A minibinder against an L,D-transpeptidase domain protein

The target was an L,D-transpeptidase catalytic domain-containing protein from the Rhizobium/Agrobacterium group. Its site consisted of an exposed strand edge with flanking loops, together with one face of a neighboring helix.

Target sequence: MSRQPVKQHKRASTLMVRPAPLKISRAIVQLGHLTFPAAIGRNGRTVLKREGDGKSPISVTRLLHGFYRGDRTPAIATTLPMQRTQQSMLWCDEPRSASYNRLVKSPFALSHEEMMRKDGLYDVCLVLDWNITSRSRNRGSAIFMHMTRPGYEPTAGCVSLHPRDMRRILPYMRKGTKIRIV

Starting binder, 65 residues: MEFTEEELEFIEPVRELVKRFPDSPTLRKALDYAERYPDIKYAIVFRDENGEFRYHVERENGEVQ

Modelled complex:
């Protein structure tokens, strides 16, 4: 009798971000048999990501953890480590800072994003390990997977999904899940 | 006891997690709570920074677990 545990099929657990036809800022996110529309960088994809280029890096990254709004999270089940977003949570995107590509607390004097975005795009926000361990100052700040609006507006390089589609992939996401942008 | 499609969008994934991690009392408690109350406003099941399963659920009437 033969069994194939789902967790041992490494390739079946990779989340693929493939270019969509017709629009440079659109992608198809694929997880096994599931496919979903997504938005990516307004200037498309690149093998040479730089800060501010508006492009999503062609790469293999790994999920580290995520953030959720406890007051706005509809219904999520996941094996990914998550923490509740707090008003004081900022993400430093200043390349010259020792805190570059790190969560920091307000007040913070250098360039940063607020994790508690008022527009709801970070109501669920997953952190990919792009340029987090390498410390390369000019390769760009973190790439997130986060929520999008129904119009799938282009990102600055992150990958965004409709909230319903995010809910469908999250049960299969864990620390170390591979995200391949092609 | 019938669930709406929206309730099943949480309940079914948690049922699957219970099957994958049968030794987790936290996952069982989360499932039991979600199946007991039809007015779940917010619900999340996740791993904390220590790798332990946790859940947070809130009902429309404001009750929190």
């Amino acid at each position: 009798m033969s069994r194939q545990p789902v967790k041992q099929h490494k390739r079946a657990s990779t989340l693929m971000v493939r270019p969509a036809p017709l629009k440079i800022s659109r992608a198809i996110v694929q997880l096994g048999h599931l496919t979903f529309p997504a938005a990516i960088g307004r200037n498309g994809r690149t093998v040479l990501k730089r800060e501010g280029d508006g492009k999503s890096p062609i790469s293999v990254t790994r999920l580290l953890h995520g953030f959720y709004r406890g007051d706005r999270t509809p219904a999520i089940a996941t094996t990914l480590p998550m923490q509740r977003t707090q008003q004081s949570m900022l993400w430093c995107d200043e390349p010259r800072s020792a805190s570059y590509n790190r969560l920091v607390k307000s007040p913070f004097a250098l360039s940063h994003e607020e994790m508690m975005r008022k527009d709801g795009l970070y109501d669920v926000c997953l952190v990919l390990d792009w340029n987090i361990t390498s410390r390369s100052r000019n390769r760009g700040s973190a790439i997130f997977m986060h929520m999008t609006r129904p119009g799938y507006e282009p990102t600055a390089g992150c990958v965004s999904l409709h909230p319903r589609d995010m809910r469908r992939i999250l049960p299969y996401m864990r620390k170390g899940t591979k995200i391949r942008i092609v | 006891m019938e669930f709406t499609e929206e309730e099943l969008e949480f309940i079914e994934p948690v049922r699957e997690l219970v099957k994958r991690f049968p030794d987790s009392p936290t996952l069982r408690k989360a499932l039991d709570y979600a199946e007991r109350y039809p007015d779940i406003k917010y619900a999340i099941v996740f791993r904390d920074e220590n790798g332990e399963f946790r859940y947070h659920v809130e009902r429309e009437n404001g009750e929190v677990q």

In the starting design, the binder's first strand paired with the target through backbone hydrogen bonds, from binder Ala43, Val45 and Arg47 to the target stretch between Pro74 and Met82. The binder's first helix lay alongside and reached the target helix carrying Arg167 and Pro171. Every structure and every effect on binding described here was computed, not measured. Each variant was made from, and compared with, the best design so far, the incumbent.

1. For binder Tyr42 to Arg, the predicted binding verdict was favorable. On the first strand, the tyrosine had rested against target Asp71, Arg72 and Pro74 and hydrogen-bonded to the Asp71 backbone. Arginine lay against Asp71, Thr73 and Pro74 and bonded to the backbones of Gly70, Asp71 and Thr73. Its flexible, donor-rich side chain probably suited this loop's carbonyls. Elsewhere, binder Glu16 picked up target Tyr172, while binder Pro13 eased away from target Pro171. Arg42 was carried forward.

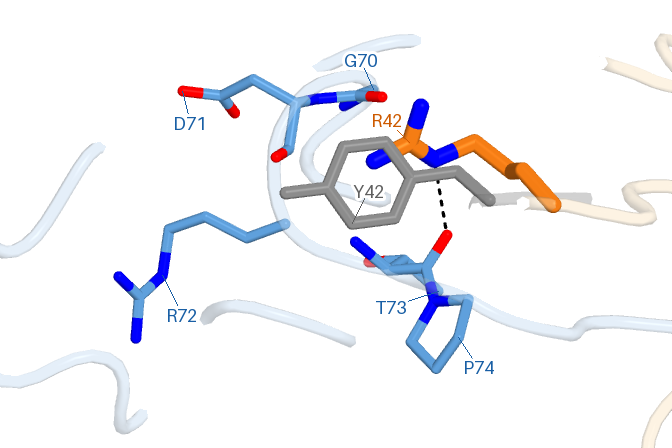
Binder Tyr42 to Arg, with the old side chain in gray, the new one in orange and target Gly70 through Pro74 in blue. Here and below, any dashes link polar atoms that lie close in one sampled model; the description keeps to bonds found in a majority of the models.

2. The variant with binder Phe21 to Met was predicted to underperform the incumbent by a wide margin. Phe21, in the loop after the first helix, had leaned on target Thr79. With methionine the binder could not be placed reliably, so there were no new contacts to interpret. The rigid ring may have braced this end of the interface, and it was retained.

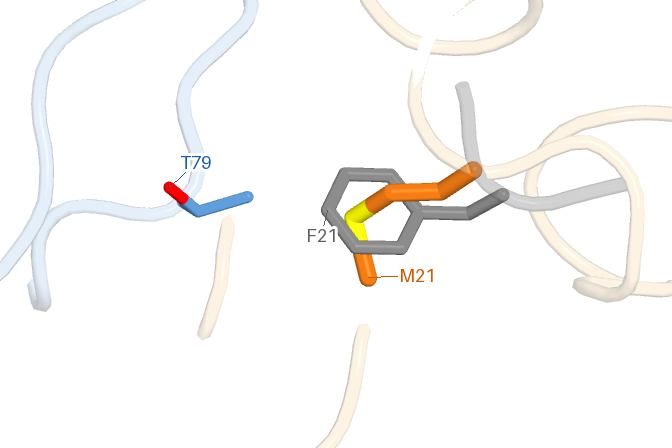
Binder Phe21 to Met beside target Thr79.

3. Binder Leu17 to Phe was computed to be strongly detrimental. From the first helix, leucine had contacted target Ala77, Thr78 and Pro171, and the ring added Thr79. However, binder Glu16 lost its hydrogen bond and packing with target Tyr172, and binder Glu9 lost its salt bridge to target Arg167. The extra bulk may have disturbed the seating of the helix in this design. The incumbent stood.

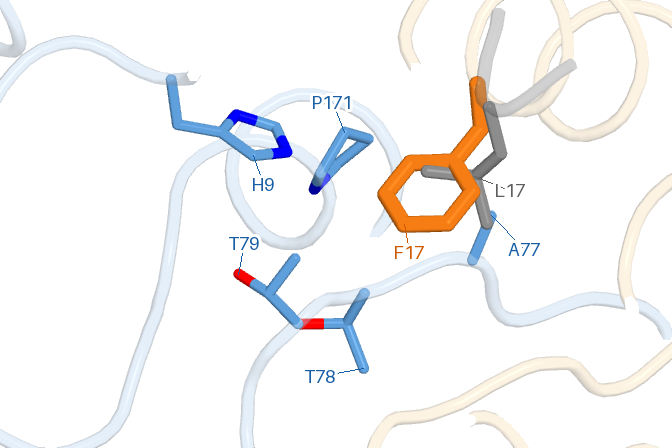
Binder Leu17 to Phe among target His9, Ala77, Thr78, Thr79 and Pro171.

4. The model suggested that binder Phe10 to Ala left affinity lower than before. This first-helix ring had covered target Pro74 and Ala75, which alanine only grazed. The likely cost was lost nonpolar burial, which a new contact between binder Pro13 and target Ala77 did not repay. Phe10 stayed.

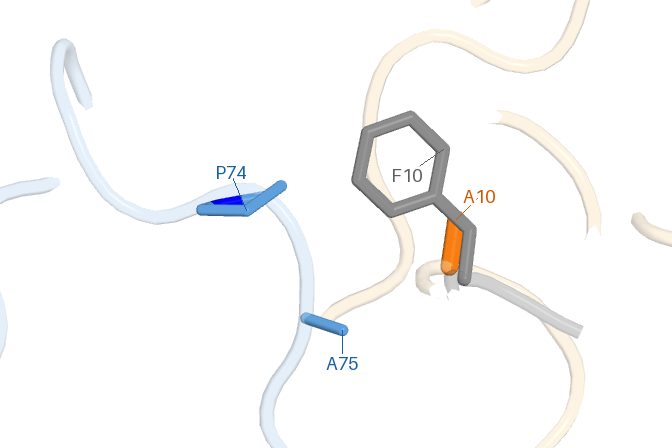
Binder Phe10 to Ala beside target Pro74 and Ala75.

5. Glu49 to Ala in the binder left predicted binding about as it was. Neither side chain at this loop position made a lasting contact with the target, so the charge apparently contributed little. The substitution was not kept.

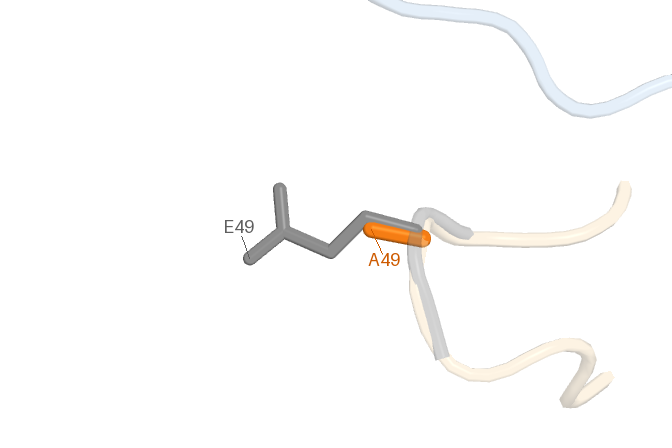
Binder Glu49 to Ala, with no target residue near enough to draw.

6. For binder Val14 to Met, the computed verdict was neutral. Both residues only brushed target Ala77 from the first helix, and binder Val45 lost its packing against that same alanine. The longer side chain found no additional target surface, and Val14 remained.

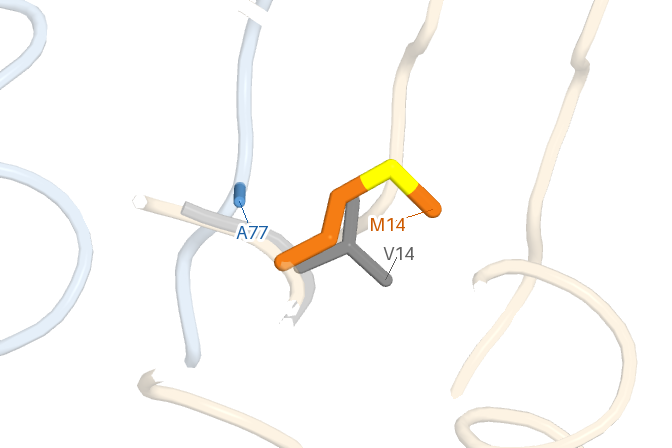
Binder Val14 to Met near target Ala77.

7. The variant with binder Pro13 to Val outperformed the incumbent in predicted binding. Proline had scarcely reached target Ala77 and Pro171, whereas valine settled against Pro171. Valine also restored a backbone amide hydrogen within the first helix, so packing and helix geometry may both have contributed. Binder Phe10 traded target Pro74 for Ile76, and binder Glu6 took up Pro74. The gain came despite losing binder Glu9's salt bridge to target Arg167 and binder Glu16's hydrogen bond to target Tyr172, suggesting that neither was essential. Val13 was carried forward.

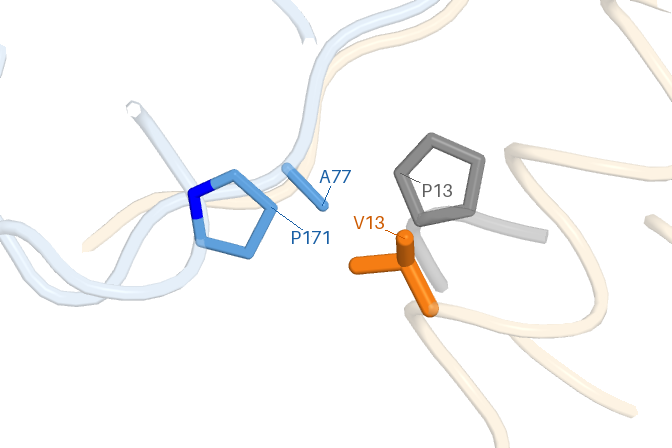
Binder Pro13 to Val with target Ala77 and Pro171.

8. Binder Leu17 to Phe, now alongside Val13, was computed to be beneficial. In this incumbent, leucine only skimmed target Ala77, Thr79 and Pro171, and the ring packed against all of them and Thr78. Binder Glu9 regained target Arg167, while binder Arg20 lost its hydrogen bond to the target Pro171 backbone. Only position 13, a helical turn away, distinguished this variant from the third. Valine had plausibly reseated the helix and left room for a ring that had fitted poorly before. Phe17 joined the incumbent.

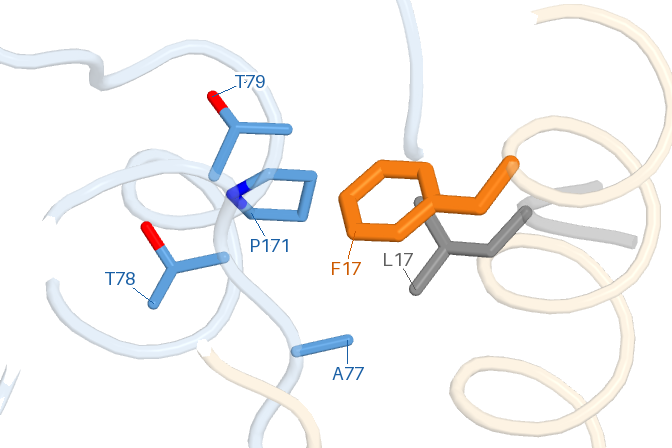
Binder Leu17 to Phe with target Ala77, Thr78, Thr79 and Pro171.

9. The model suggested that binder Phe17 to Trp left affinity far lower than before. Tryptophan touched the same target residues as phenylalanine, but target Thr79 lost both its packing with binder Phe21 and its backbone's hydrogen bond from binder Arg47. Binder Glu9 also released target Arg167. The larger indole probably crowded its neighbors off the surface. Phe17 stayed.

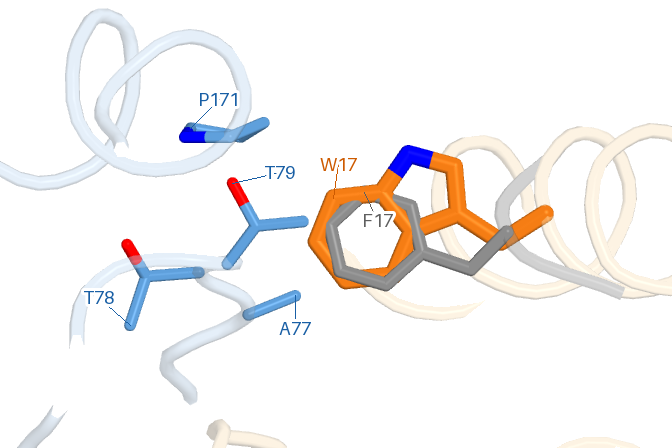
Binder Phe17 to Trp with target Ala77, Thr78, Thr79 and Pro171.

10. Pro25 to Glu in the binder greatly weakened predicted binding. Neither residue, in the second helix, held a steady contact with the target, yet the binder shifted position and its Arg42 came off target Arg72. Direct contacts did not explain so large a loss, though proline may have helped define the start of that helix. It was retained.

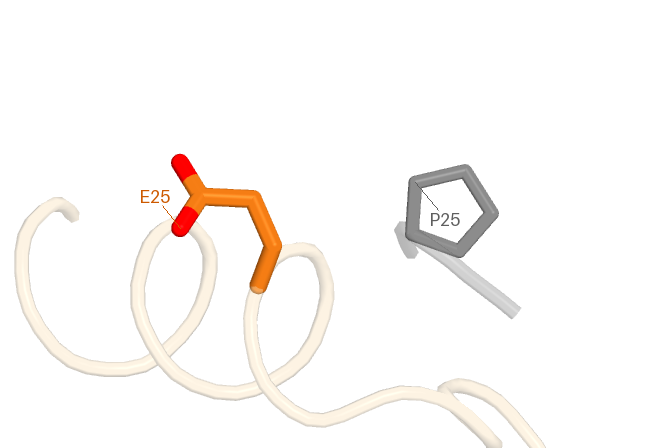
Binder Pro25 to Glu, with the old binder superposed on the new pose and no target residue near enough to draw.

11. For binder Ala30 to Leu, the predicted verdict was neutral. This second-helix position did not engage the target in either form. Target Arg167 lost its packing with binder Glu6 and its salt bridge with binder Glu9, again suggesting that these contacts were dispensable. The incumbent was unchanged.

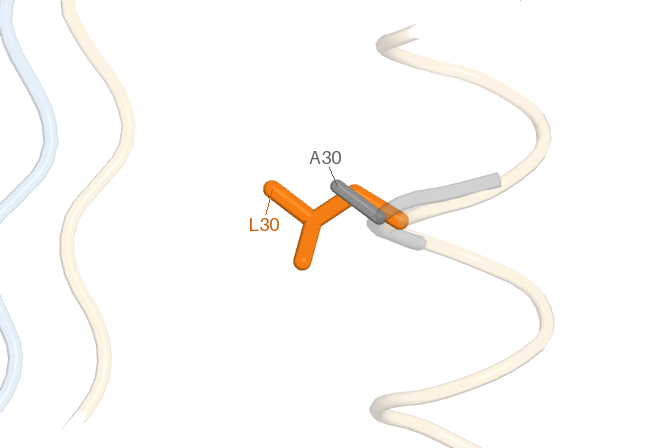
Binder Ala30 to Leu, with no target residue within drawing range.

12. The variant with binder Glu7 to Met was predicted to outperform the incumbent. Glutamate, early in the first helix, had no persistent target contact, and methionine just grazed target Ala75. So light a touch hardly explained the gain. Removing a charge from a very acidic stretch may have steadied the helix. Met7 was carried forward.

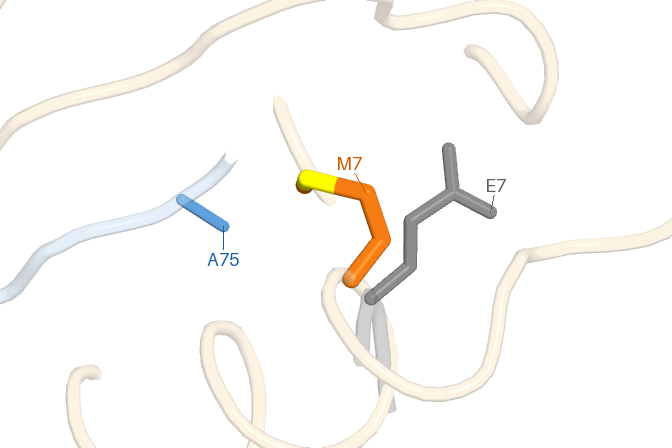
Binder Glu7 to Met near target Ala75.

13. Binder Phe46 to Tyr was computed to be inconsequential. Either ring, projecting from the first strand, lay against target Tyr68 and Met82. The hydroxyl seemed to be tolerated without finding a partner, and Phe46 remained.

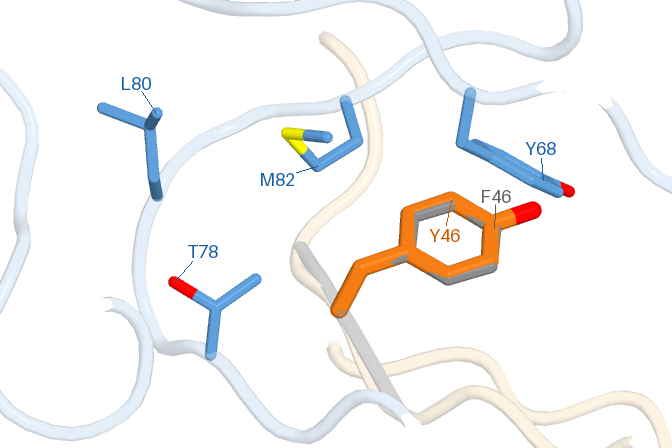
Binder Phe46 to Tyr among target Tyr68, Thr78, Leu80 and Met82.

14. The model suggested that binder Arg20 to Glu left affinity about where it was. Arginine, late in the first helix, had made only glancing contact with target Thr79 and Pro171. Glutamate instead lay against target Lys10 and formed a salt bridge, perhaps gaining little more than it cost to strip water from the two charges. It was not adopted.

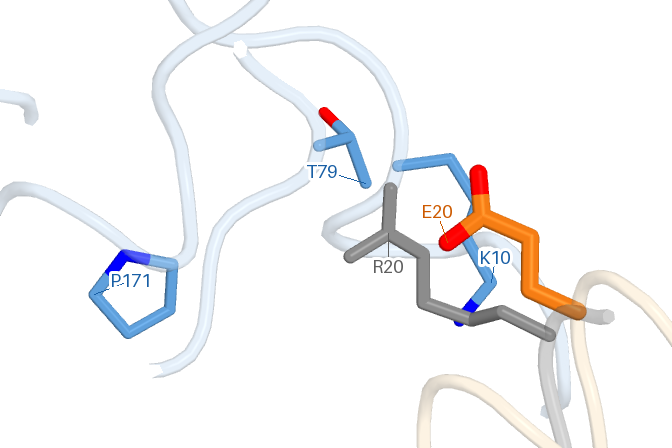
Binder Arg20 to Glu with target Lys10, Thr79 and Pro171.

15. Glu52 to Asn in the binder left modelled binding essentially unchanged. On the second strand, neither residue kept contact with the target, which probably explained the indifference. Glu52 stayed.

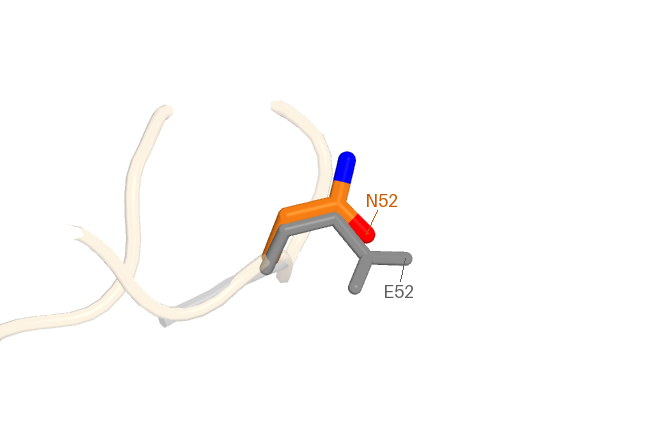
Binder Glu52 to Asn, with no target residue close enough to show.

The best design overall was the twelfth variant, combining Tyr42 to Arg, Pro13 to Val, Leu17 to Phe and Glu7 to Met. Its predicted binding was far better than that of the starting design, and its interface was modelled with confidence.

Final binder: MEFTEEMLEFIEVVREFVKRFPDSPTLRKALDYAERYPDIKRAIVFRDENGEFRYHVERENGEVQ

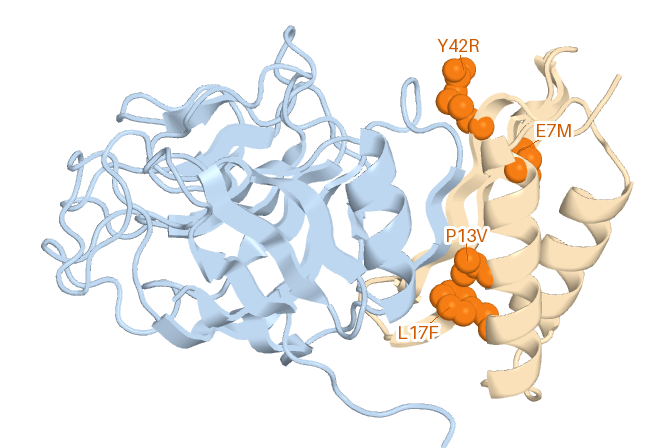
The whole final complex, with the target in pale blue, the binder in pale orange and the side chains that differ from the start as orange spheres.

Taken together, the predictions favored a binder whose residues 43, 45 and 47 paired their backbone with the target's strand edge. Nonpolar side chains flanked that pairing: binder Ile44 against target Tyr68 and Ile76, and either Phe or Tyr at 46 against target Tyr68 and Met82. At binder position 42, arginine was preferred to tyrosine beside the target's Asp71 loop, although only its hydrogen bond to the Asp71 backbone persisted in the final design.

Along the binder's first helix, the predictions favored Met over Glu at 7, Phe10 over target Ala75 to Ala77, and Val13 against target Ala77 and Pro171. Phe17 spanned the target's strand and helix, but helped only once valine had replaced Pro13. Binder Phe21, Arg47 and Phe53 gathered around target Thr79. The predictions argued against trimming binder Phe10 to Ala, exchanging Phe21 for Met, enlarging position 17 to Trp, or replacing Pro25 with Glu, and they offered little reward for peripheral salt bridges.